# Fitting an antibody to a DUF2147 domain-containing protein

The site on this DUF2147 domain-containing protein from Hyphomicrobiales posed a mixed chemical problem. An antibody Fv had to accommodate exposed aspartates, a glycine-rich turn offering mostly backbone, and strands where isoleucine lay beside long polar side chains.

Target sequence: MTTTLSMGAGRTGLAALAALLILGAGPASADPAGQWTTPKARVKISDCGGGLCATVIALNEPNDADGQPKVDRNNPDKAKQNRPIIGLSILTGMKPSGDQWLGRIYNPEDGRTYKAYVTEQGGALKVQGCALGGLVCKTQVWKRG

Starting antibody: VH: QVQLQQSGADLVRPGASVKLSCTASGFTFTSYSMHWVKQRPEQGLEWIGRIRPSSGATKYAPKFQDKATLTADTSSNTAYLQLSSLTSEDTAVYYCGRESRAISWGQGTTLTVSS VL: DIVMTQSQKLMSTSVGDRVSITCKASQIILLLVAWYQQKPGQSPKPLIYLASSRDTGVPDRFTGSGSGTDFTLTINNVQSDDLADYFCLQEFDDPLTFGAGTKLELK

Here is the predicted structure of the unmutated complex.
């Protein structure tokens, strides 16, 4: 009988989730094109060859400890290790799939490429990179702007 | 080969409306944004707006918000620019363009608005 | 609106010369500049995207540089086929805006 009062709080939480779902379920998979701030960079999502790509347009720390522009030094392809991080497409091949966008995300810190699941929620872009068929995932939140 | 074939030259009266077309081939039409620009002989290039054919989402330059309407027909791979309430200021060459890393333009359509 | 200023409307040159065409943005636009070539009666053709990346098929003698507000298109070893109008375009913010153009002609 006292536990019936706690159901009101659960309904308030469900109402908040319903409001988020309404926003997240906006007209079609929301277009992720545009500029986004990531934890370490600013990127632009735009068309780049049969899908959307996210290209690094600025870095919070653009230079290494020696004062040189950061390069893709951890890339497994030796020929790519001297390419600048600024101008690099880290998210590629994004295509709509249901209420998400699916593509590939490259992490210059470990030199590895992951399957990417991208969803827009309330002016934020949730970017999830997954390995092992989706069993191990890491998520970043990118803010528009 | 990526191709954008634009409709032919058009001569229209002031106050009328016109619908210019841009038919795409050689790529997946729904995977790219399509842009429209206006070029007058001594005015340079002005961006009108863009459309994403997969969703129909549009964005317009404020100057063209009440002048231009962008649509796309995914069954015919054709983007359209409709211009309303035509005046002599609308006399121009109009280009459509496919956005990839760069924007690649069609051959242009000359519109002449003459009384 | 971001204003893209090409201060030189006309530049005279000779075949074999090195020419630099400049474009200045009214605000910081990072590397989000493209360059276009247009010959009379033709549509603009893309040369450079992301300030310095050449579009497919563009000869190496075309180079783009700059970041922030100041951008340069450099044409090394000018050929007669390079005589055209050149426009910058900013893709940083809507509305997209073009420079007024620089015409390159023979002396």

Numbering is sequential along each chain, and residues marked heavy or light belong to the antibody. Initially, the heavy chain faced target Asp31, Asp47 and the Gly49–Gly50 turn, while the light chain covered target Gln35, Lys44, Ile57 and Ala58.

Nothing was measured: the structures were predicted, and each effect on binding was inferred from how the model rated the interface. A script chose the mutations and applied them to the best design so far, the incumbent.

## Light p.Leu31Trp

Light Leu31, in CDR-L1, rested against target Ile57. Replacing it with tryptophan ranked far worse than the starting design, which stayed the incumbent. The mutant could not be placed reliably on the target, probably because the indole was too bulky for the space leucine had occupied.

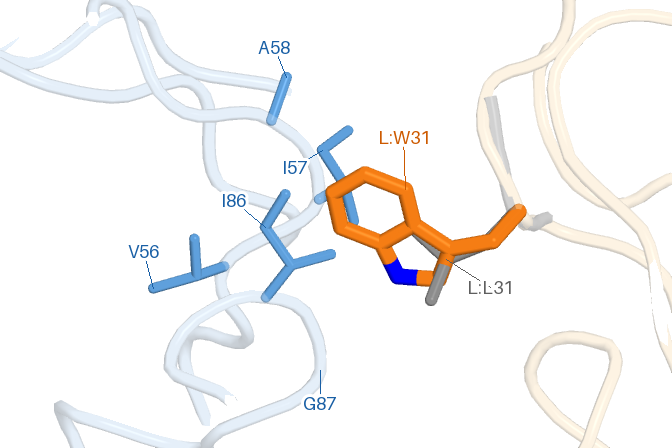
Light p.Leu31Trp is overlaid on the earlier pose, with the old side chain gray, the new one orange, and target Val56, Ile57, Ala58, Ile86 and Gly87 blue. In every panel, a dashed line is a polar contact in that particular model; some don't hold up in repeat predictions, and the text doesn't count them.

## Heavy p.Phe29Ile / light p.Leu31Ile

This mutant put isoleucine at two sites: heavy Phe29 in CDR-H1, which had no consistent target partner, and light Leu31, against target Ile57. It was far superior by the score and became the incumbent.

Light Ile31 kept the contact with target Ile57 and also reached Ile86, while heavy Glu99 settled against target Asp47. Heavy Ile29 remained outside the interface. A β-branched side chain plausibly fitted the target's isoleucine patch better, but heavy Ile29 could have reshaped its own loop, so neither mutation earned the credit alone.

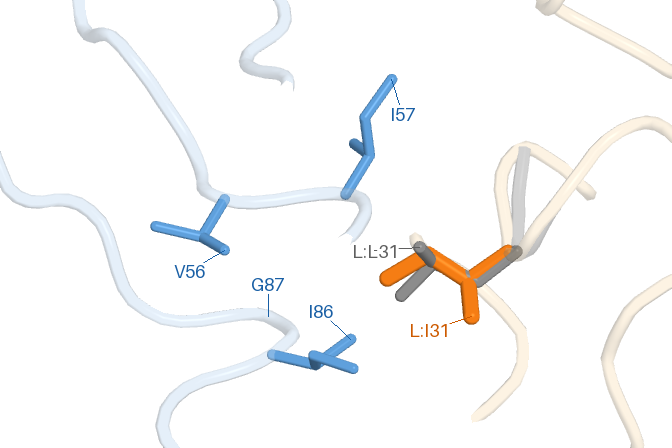
Light p.Leu31Ile is shown with target Val56, Ile57, Ile86 and Gly87.

## Heavy p.Arg52Phe / light p.Leu30Asn

Heavy Arg52, in CDR-H2, formed salt bridges with target Asp31 and Asp47, and light Leu30 covered target Ile57 and Ala58. Changing them to phenylalanine and asparagine was predicted to diminish binding sharply. No dependable complex emerged. Lost charge pairing, lost hydrophobic cover or both could have been responsible.

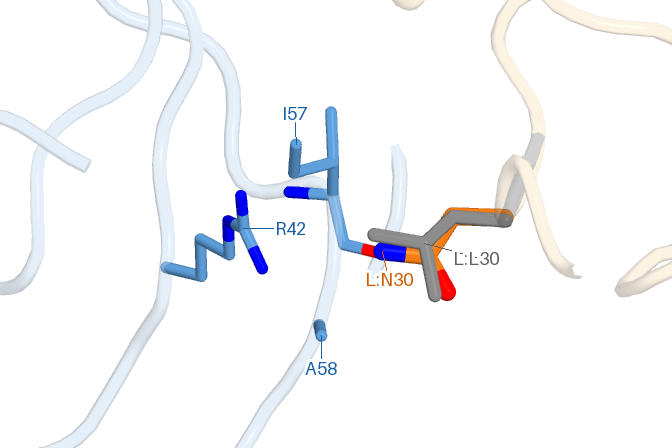
Light p.Leu30Asn is laid onto the earlier pose beside target Arg42, Ile57 and Ala58.

## Light p.Leu30Ile

Here light Leu30, over target Ile57 and Ala58, became its isomer. The mutant ranked worse than the incumbent. Isoleucine retained target Ile57 but traded Ala58 for Arg42. Across the interface, heavy Ser31 and Tyr32 came off target Gly50, and heavy Glu99 stopped packing against target Asp47. Moving the branch point may have tilted the whole Fv.

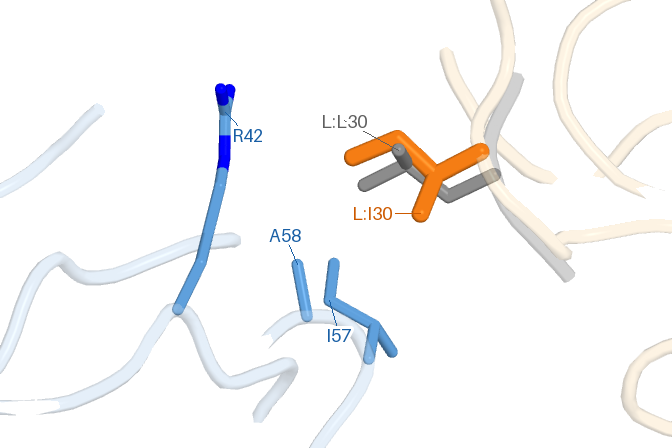
Light p.Leu30Ile appears with target Arg42, Ile57 and Ala58.

## Heavy p.Ala57Gln / light p.Phe92Met

Glutamine replaced heavy Ala57, a CDR-H2 residue without a regular contact. Methionine replaced light Phe92 in CDR-L3, which lay against target Gln35 and hydrogen-bonded to it through the backbone. The pair was far inferior by the score.

Light Met92 preserved both interactions, and heavy Gln57 only grazed target Asp31. However, heavy Ser31 and Tyr32 lost target Gly50, and heavy Glu99 drew away from target Asp47. Either mutation might have unseated the heavy loops.

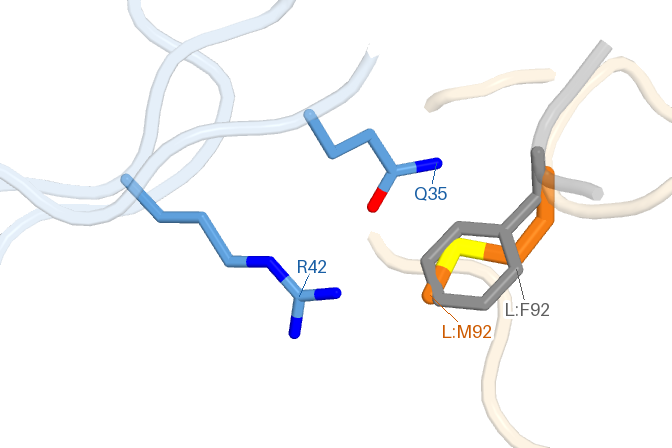
Light p.Phe92Met is drawn beside target Gln35 and Arg42.

## Heavy p.Ser33Tyr / light p.Ser53Asp

Heavy Ser33, in CDR-H1, hydrogen-bonded to target Asp47 through both backbone and hydroxyl, whereas light Ser53 in CDR-L2 had no stable partner. With tyrosine and aspartate in their places, the design ranked far worse, and its docking was uncertain. Crowding of target Asp47 by the ring seemed the likelier cause, although the light mutation was not tested separately.

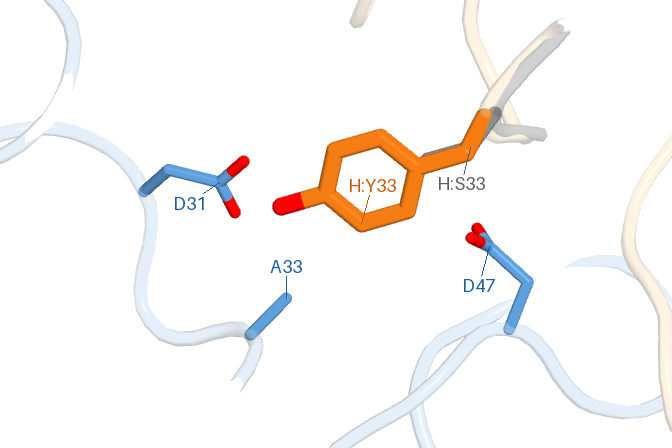
Heavy p.Ser33Tyr is superimposed on the earlier pose with target Asp31, Ala33 and Asp47.

## Heavy p.Arg52Leu

Heavy Arg52, bridging target Asp31 and Asp47, was now changed alone, to leucine. This was predicted to diminish binding greatly, and the model found no convincing arrangement. Like phenylalanine, leucine could offer the carboxylates neither a countercharge nor side-chain hydrogen bonds, which suggested that the guanidinium group anchored this end of the site.

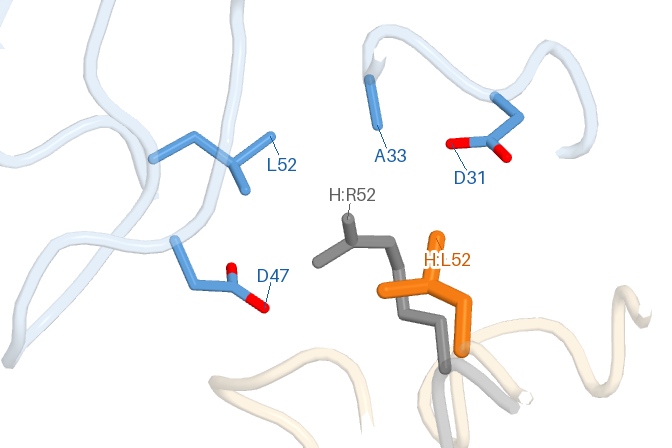
Heavy p.Arg52Leu is shown among target Asp31, Ala33, Asp47 and Leu52.

## Light p.Glu91Asn

Light Glu91, in CDR-L3, held target Lys44 by a backbone hydrogen bond. Asparagine there proved inferior by the score. It kept that bond and added one from its side chain, but packing was lost between heavy Ser31 and Tyr32 and target Gly50, and between heavy Glu99 and target Asp47. The shorter side chain may have gained its local bond at the cost of the overall fit.

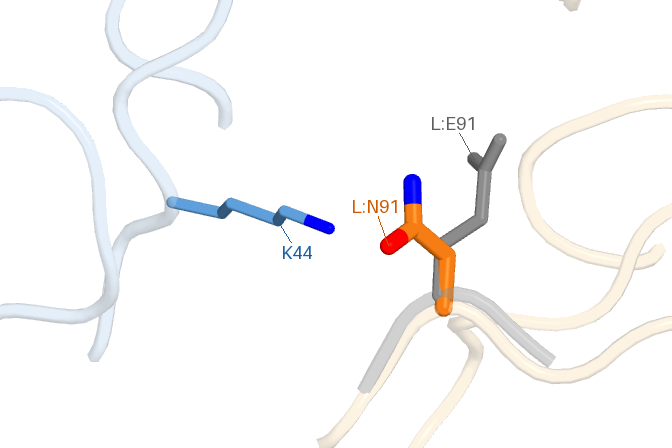
Light p.Glu91Asn is pictured with target Lys44.

## Heavy p.Tyr32Arg / light p.Phe92Ser

Two aromatics were replaced together: heavy Tyr32, lying on target Gly50, and light Phe92, lying on target Gln35. The mutant ranked worse.

Heavy Arg32 turned to target Asp47, and light Ser92 kept only the backbone bond to target Gln35. Heavy Ser31 also left target Gly50, and heavy Ser100 lost its hydrogen bond to target Gly49. The rings probably supplied useful flat surfaces, though their shares could not be separated.

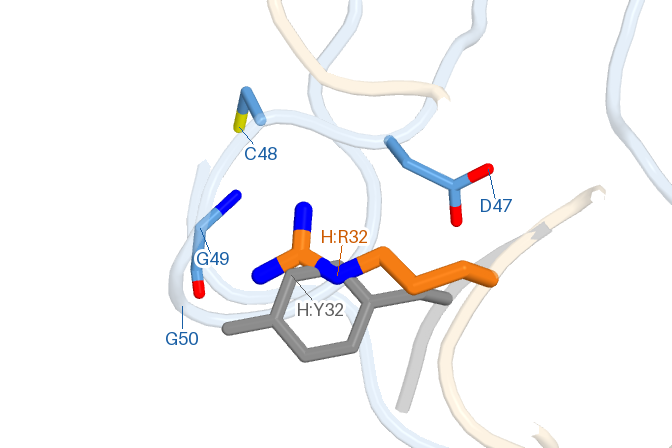
Heavy p.Tyr32Arg appears alongside target Asp47, Cys48, Gly49 and Gly50.

## Heavy p.Glu99Ile

Heavy Glu99, in CDR-H3, sat against target Asp47 despite their like charges. Substituting isoleucine gave a design far inferior by the score, with no trustworthy pose. Any relief of repulsion was apparently outweighed, perhaps because a β-branched residue distorted the loop or because the glutamate had helped organize its polar surroundings.

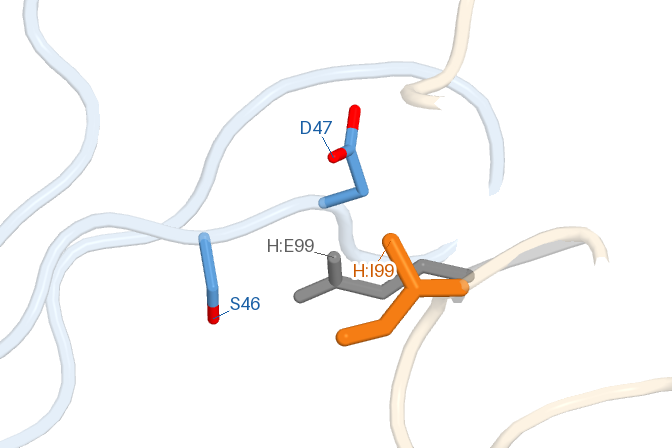
Heavy p.Glu99Ile is overlaid on the earlier pose near target Ser46 and Asp47.

## Light p.Asp55His

Light Asp55, in CDR-L2, made no lasting contact with the target. Its mutation to histidine was predicted to boost binding, and this mutant became the incumbent. Histidine found no partner either, and heavy Glu99 ceased packing against target Asp47, so the contacts did not explain the gain. An indirect effect of removing a negative charge was one possibility.

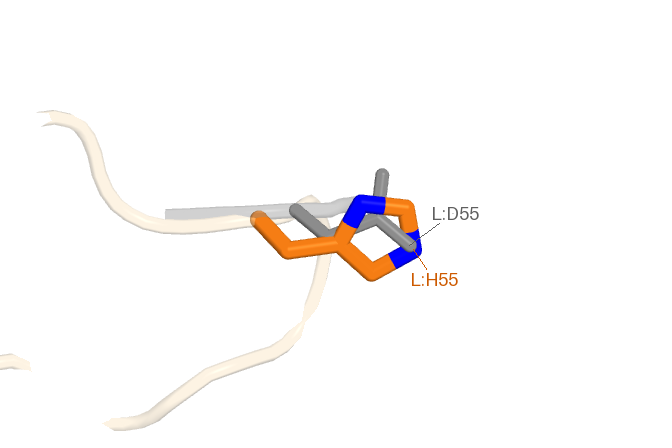
Light p.Asp55His is shown with no target residue near enough to draw.

## Heavy p.Glu99Thr / heavy p.Arg101Pro

In the new incumbent's CDR-H3, heavy Glu99 remained near target Asp47, and heavy Arg101 leaned on target Cys48. Threonine and proline at these positions ranked far worse, leaving the binding mode unresolved. Threonine again put a β-branch at heavy position 99, while proline removed a backbone NH and restricted the loop. Either could have spoiled its shape.

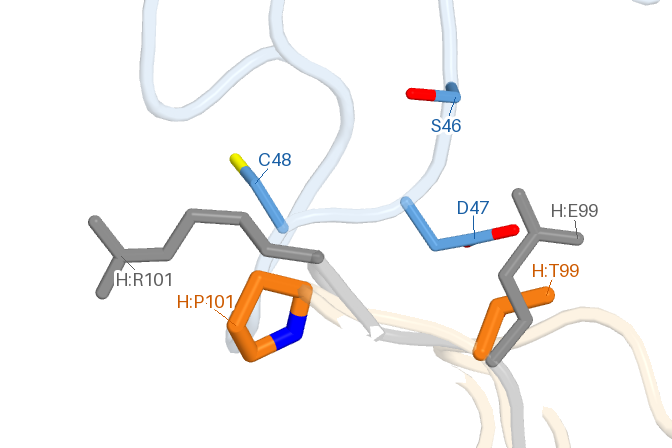
Heavy p.Glu99Thr / heavy p.Arg101Pro is laid onto the earlier pose with target Ser46, Asp47 and Cys48.

## Light p.Leu32Gln

Light Leu32, in CDR-L1, nestled against target Lys44 and Ile57. Glutamine in its place was predicted to diminish binding severely, and no reliable complex was obtained. Leucine had presumably covered the lysine's aliphatic stem together with the isoleucine, a setting poorly suited to an amide that needs hydrogen-bond partners.

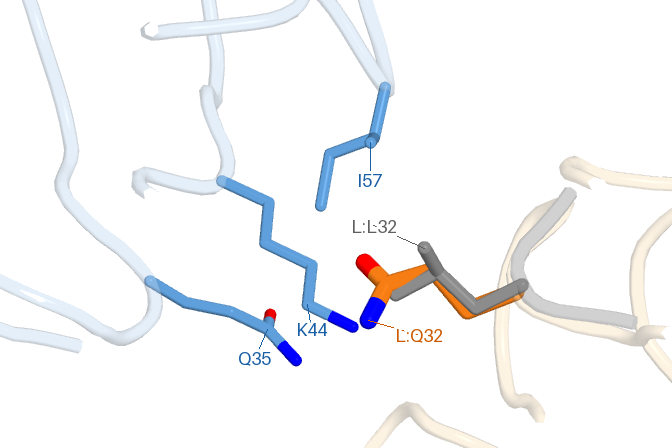
Light p.Leu32Gln is drawn with target Gln35, Lys44 and Ile57.

## Heavy p.Ser33Glu

Heavy Ser33, the hydrogen-bonding partner of target Asp47, was changed to glutamate. The result was far inferior by the score. Heavy Glu33 made no persistent contact, and heavy Glu99 moved away from target Asp47. A new salt bridge between light Glu91 and target Lys44 did not compensate. As with tyrosine, the side chain was probably too large, and this one also carried a repelling charge.

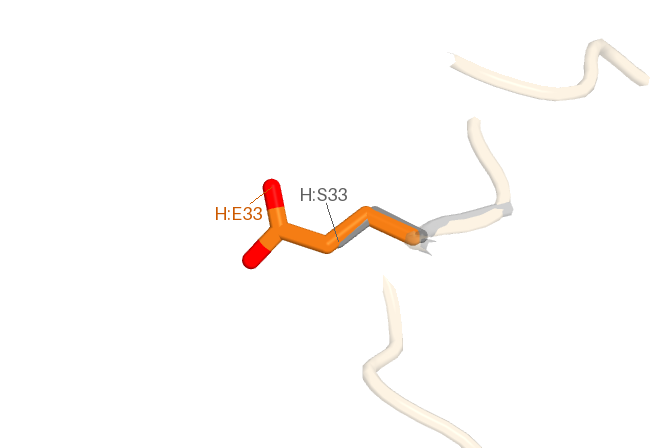
Heavy p.Ser33Glu is shown with the old binder laid onto the new pose and no target residue within drawing range.

## Heavy p.Ser31Gly

Heavy Ser31, in CDR-H1, only brushed target Asp47 in this incumbent. Trimming it to glycine left the ranking essentially unchanged, and serine was retained. Glycine made glancing contacts with target Asp47, Gly50 and Gly51, consistent with a rim position where the hydroxyl contributed little.

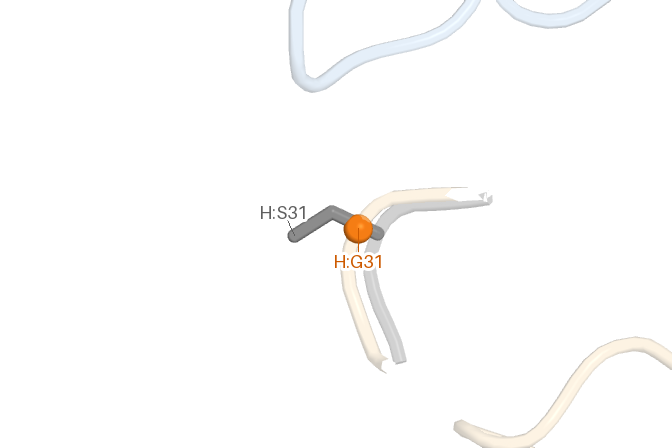
Heavy p.Ser31Gly appears without target residues, none being close enough to draw.

## Heavy p.Ser100Asp

Heavy Ser100, in CDR-H3, hydrogen-bonded to the backbone of target Gly49. The aspartate mutant ranked better and took over as the incumbent.

Heavy Asp100 kept that bond and added packing against target Cys48. Its neighbours also closed in: heavy Glu99 again pressed on target Asp47, and heavy Arg101 formed a backbone-to-backbone hydrogen bond with the same residue. The carboxylate plausibly suited the turn's exposed backbone NH and drew the loop into register, despite the acidic surroundings.

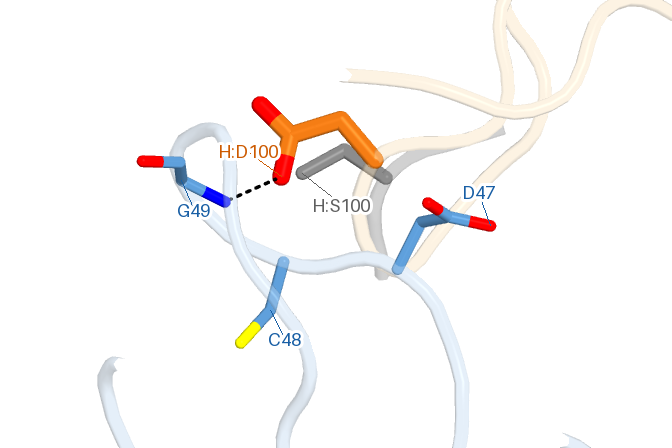
Heavy p.Ser100Asp is shown beside target Asp47, Cys48 and Gly49.

## Light p.Glu91Gln

Light Glu91, bonded through its backbone to target Lys44, was exchanged for its neutral amide. The mutant was about level by the score, so glutamate stayed. Glutamine preserved the backbone bond. Taken with the asparagine result, this suggested that side-chain length mattered more here than charge.

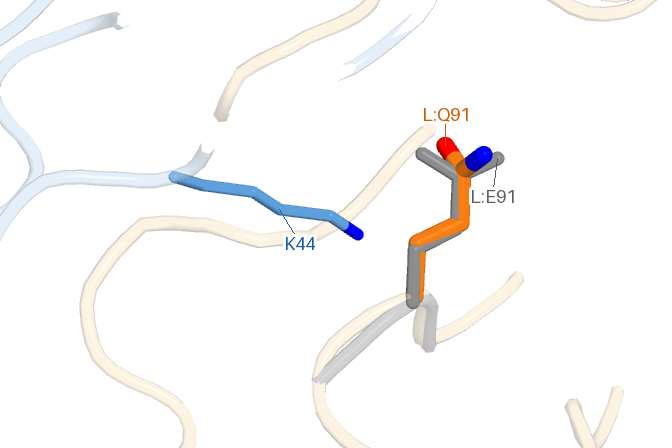
Light p.Glu91Gln is drawn next to target Lys44.

## The resulting design and the target's preferences

The best design carried heavy p.Phe29Ile / heavy p.Ser100Asp / light p.Leu31Ile / light p.Asp55His. It ranked far better than the start, and its interface was predicted with confidence.

Final antibody: VH: QVQLQQSGADLVRPGASVKLSCTASGFTITSYSMHWVKQRPEQGLEWIGRIRPSSGATKYAPKFQDKATLTADTSSNTAYLQLSSLTSEDTAVYYCGREDRAISWGQGTTLTVSS VL: DIVMTQSQKLMSTSVGDRVSITCKASQIILILVAWYQQKPGQSPKPLIYLASSRHTGVPDRFTGSGSGTDFTLTINNVQSDDLADYFCLQEFDDPLTFGAGTKLELK

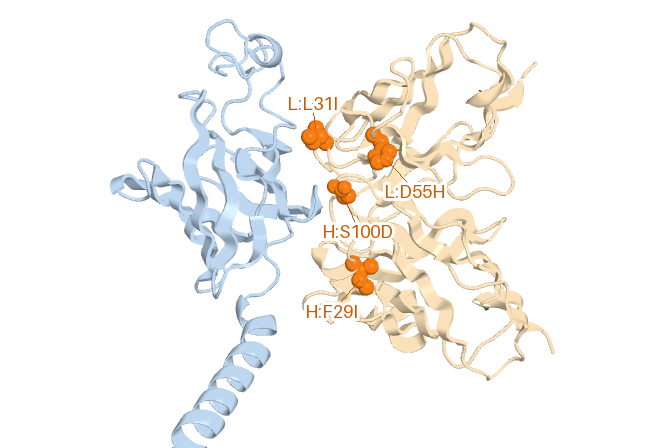
The whole final complex is shown with the target pale blue, the binder pale orange, and side chains that differ from the start as orange spheres.

On the acidic side, the predictions favored arginine at heavy 52 to pair with target Asp31 and Asp47, and a small hydrogen-bonding serine at heavy 33. Around the glycine turn they favored heavy Tyr32 as a flat cover and a CDR-H3 that engaged target backbone through Asp100 and Arg101, with Glu99 retained. Heavy Arg101 also hydrogen-bonded to target Ser89.

On the hydrophobic side, they favored medium aliphatic side chains: light Leu30, Ile31 and Leu32 around target Ile57, with light Leu50 on target Thr55. Light 91 accepted glutamate or glutamine, and light Phe92 covered target Gln35. Away from the contacts, light His55 helped for unclear reasons, while the contribution of heavy Ile29 was never isolated.

The predictions disfavored great bulk or polarity in the CDR-L1 patch, larger residues at heavy 33, loss of the heavy 52 charge, and β-branching at light 30 or heavy 99. They also argued against judging a mutation by its nearest contact, since a new hydrogen bond or salt bridge did not rescue mutants whose heavy loops lost their hold on the target's Asp47–Gly50 segment.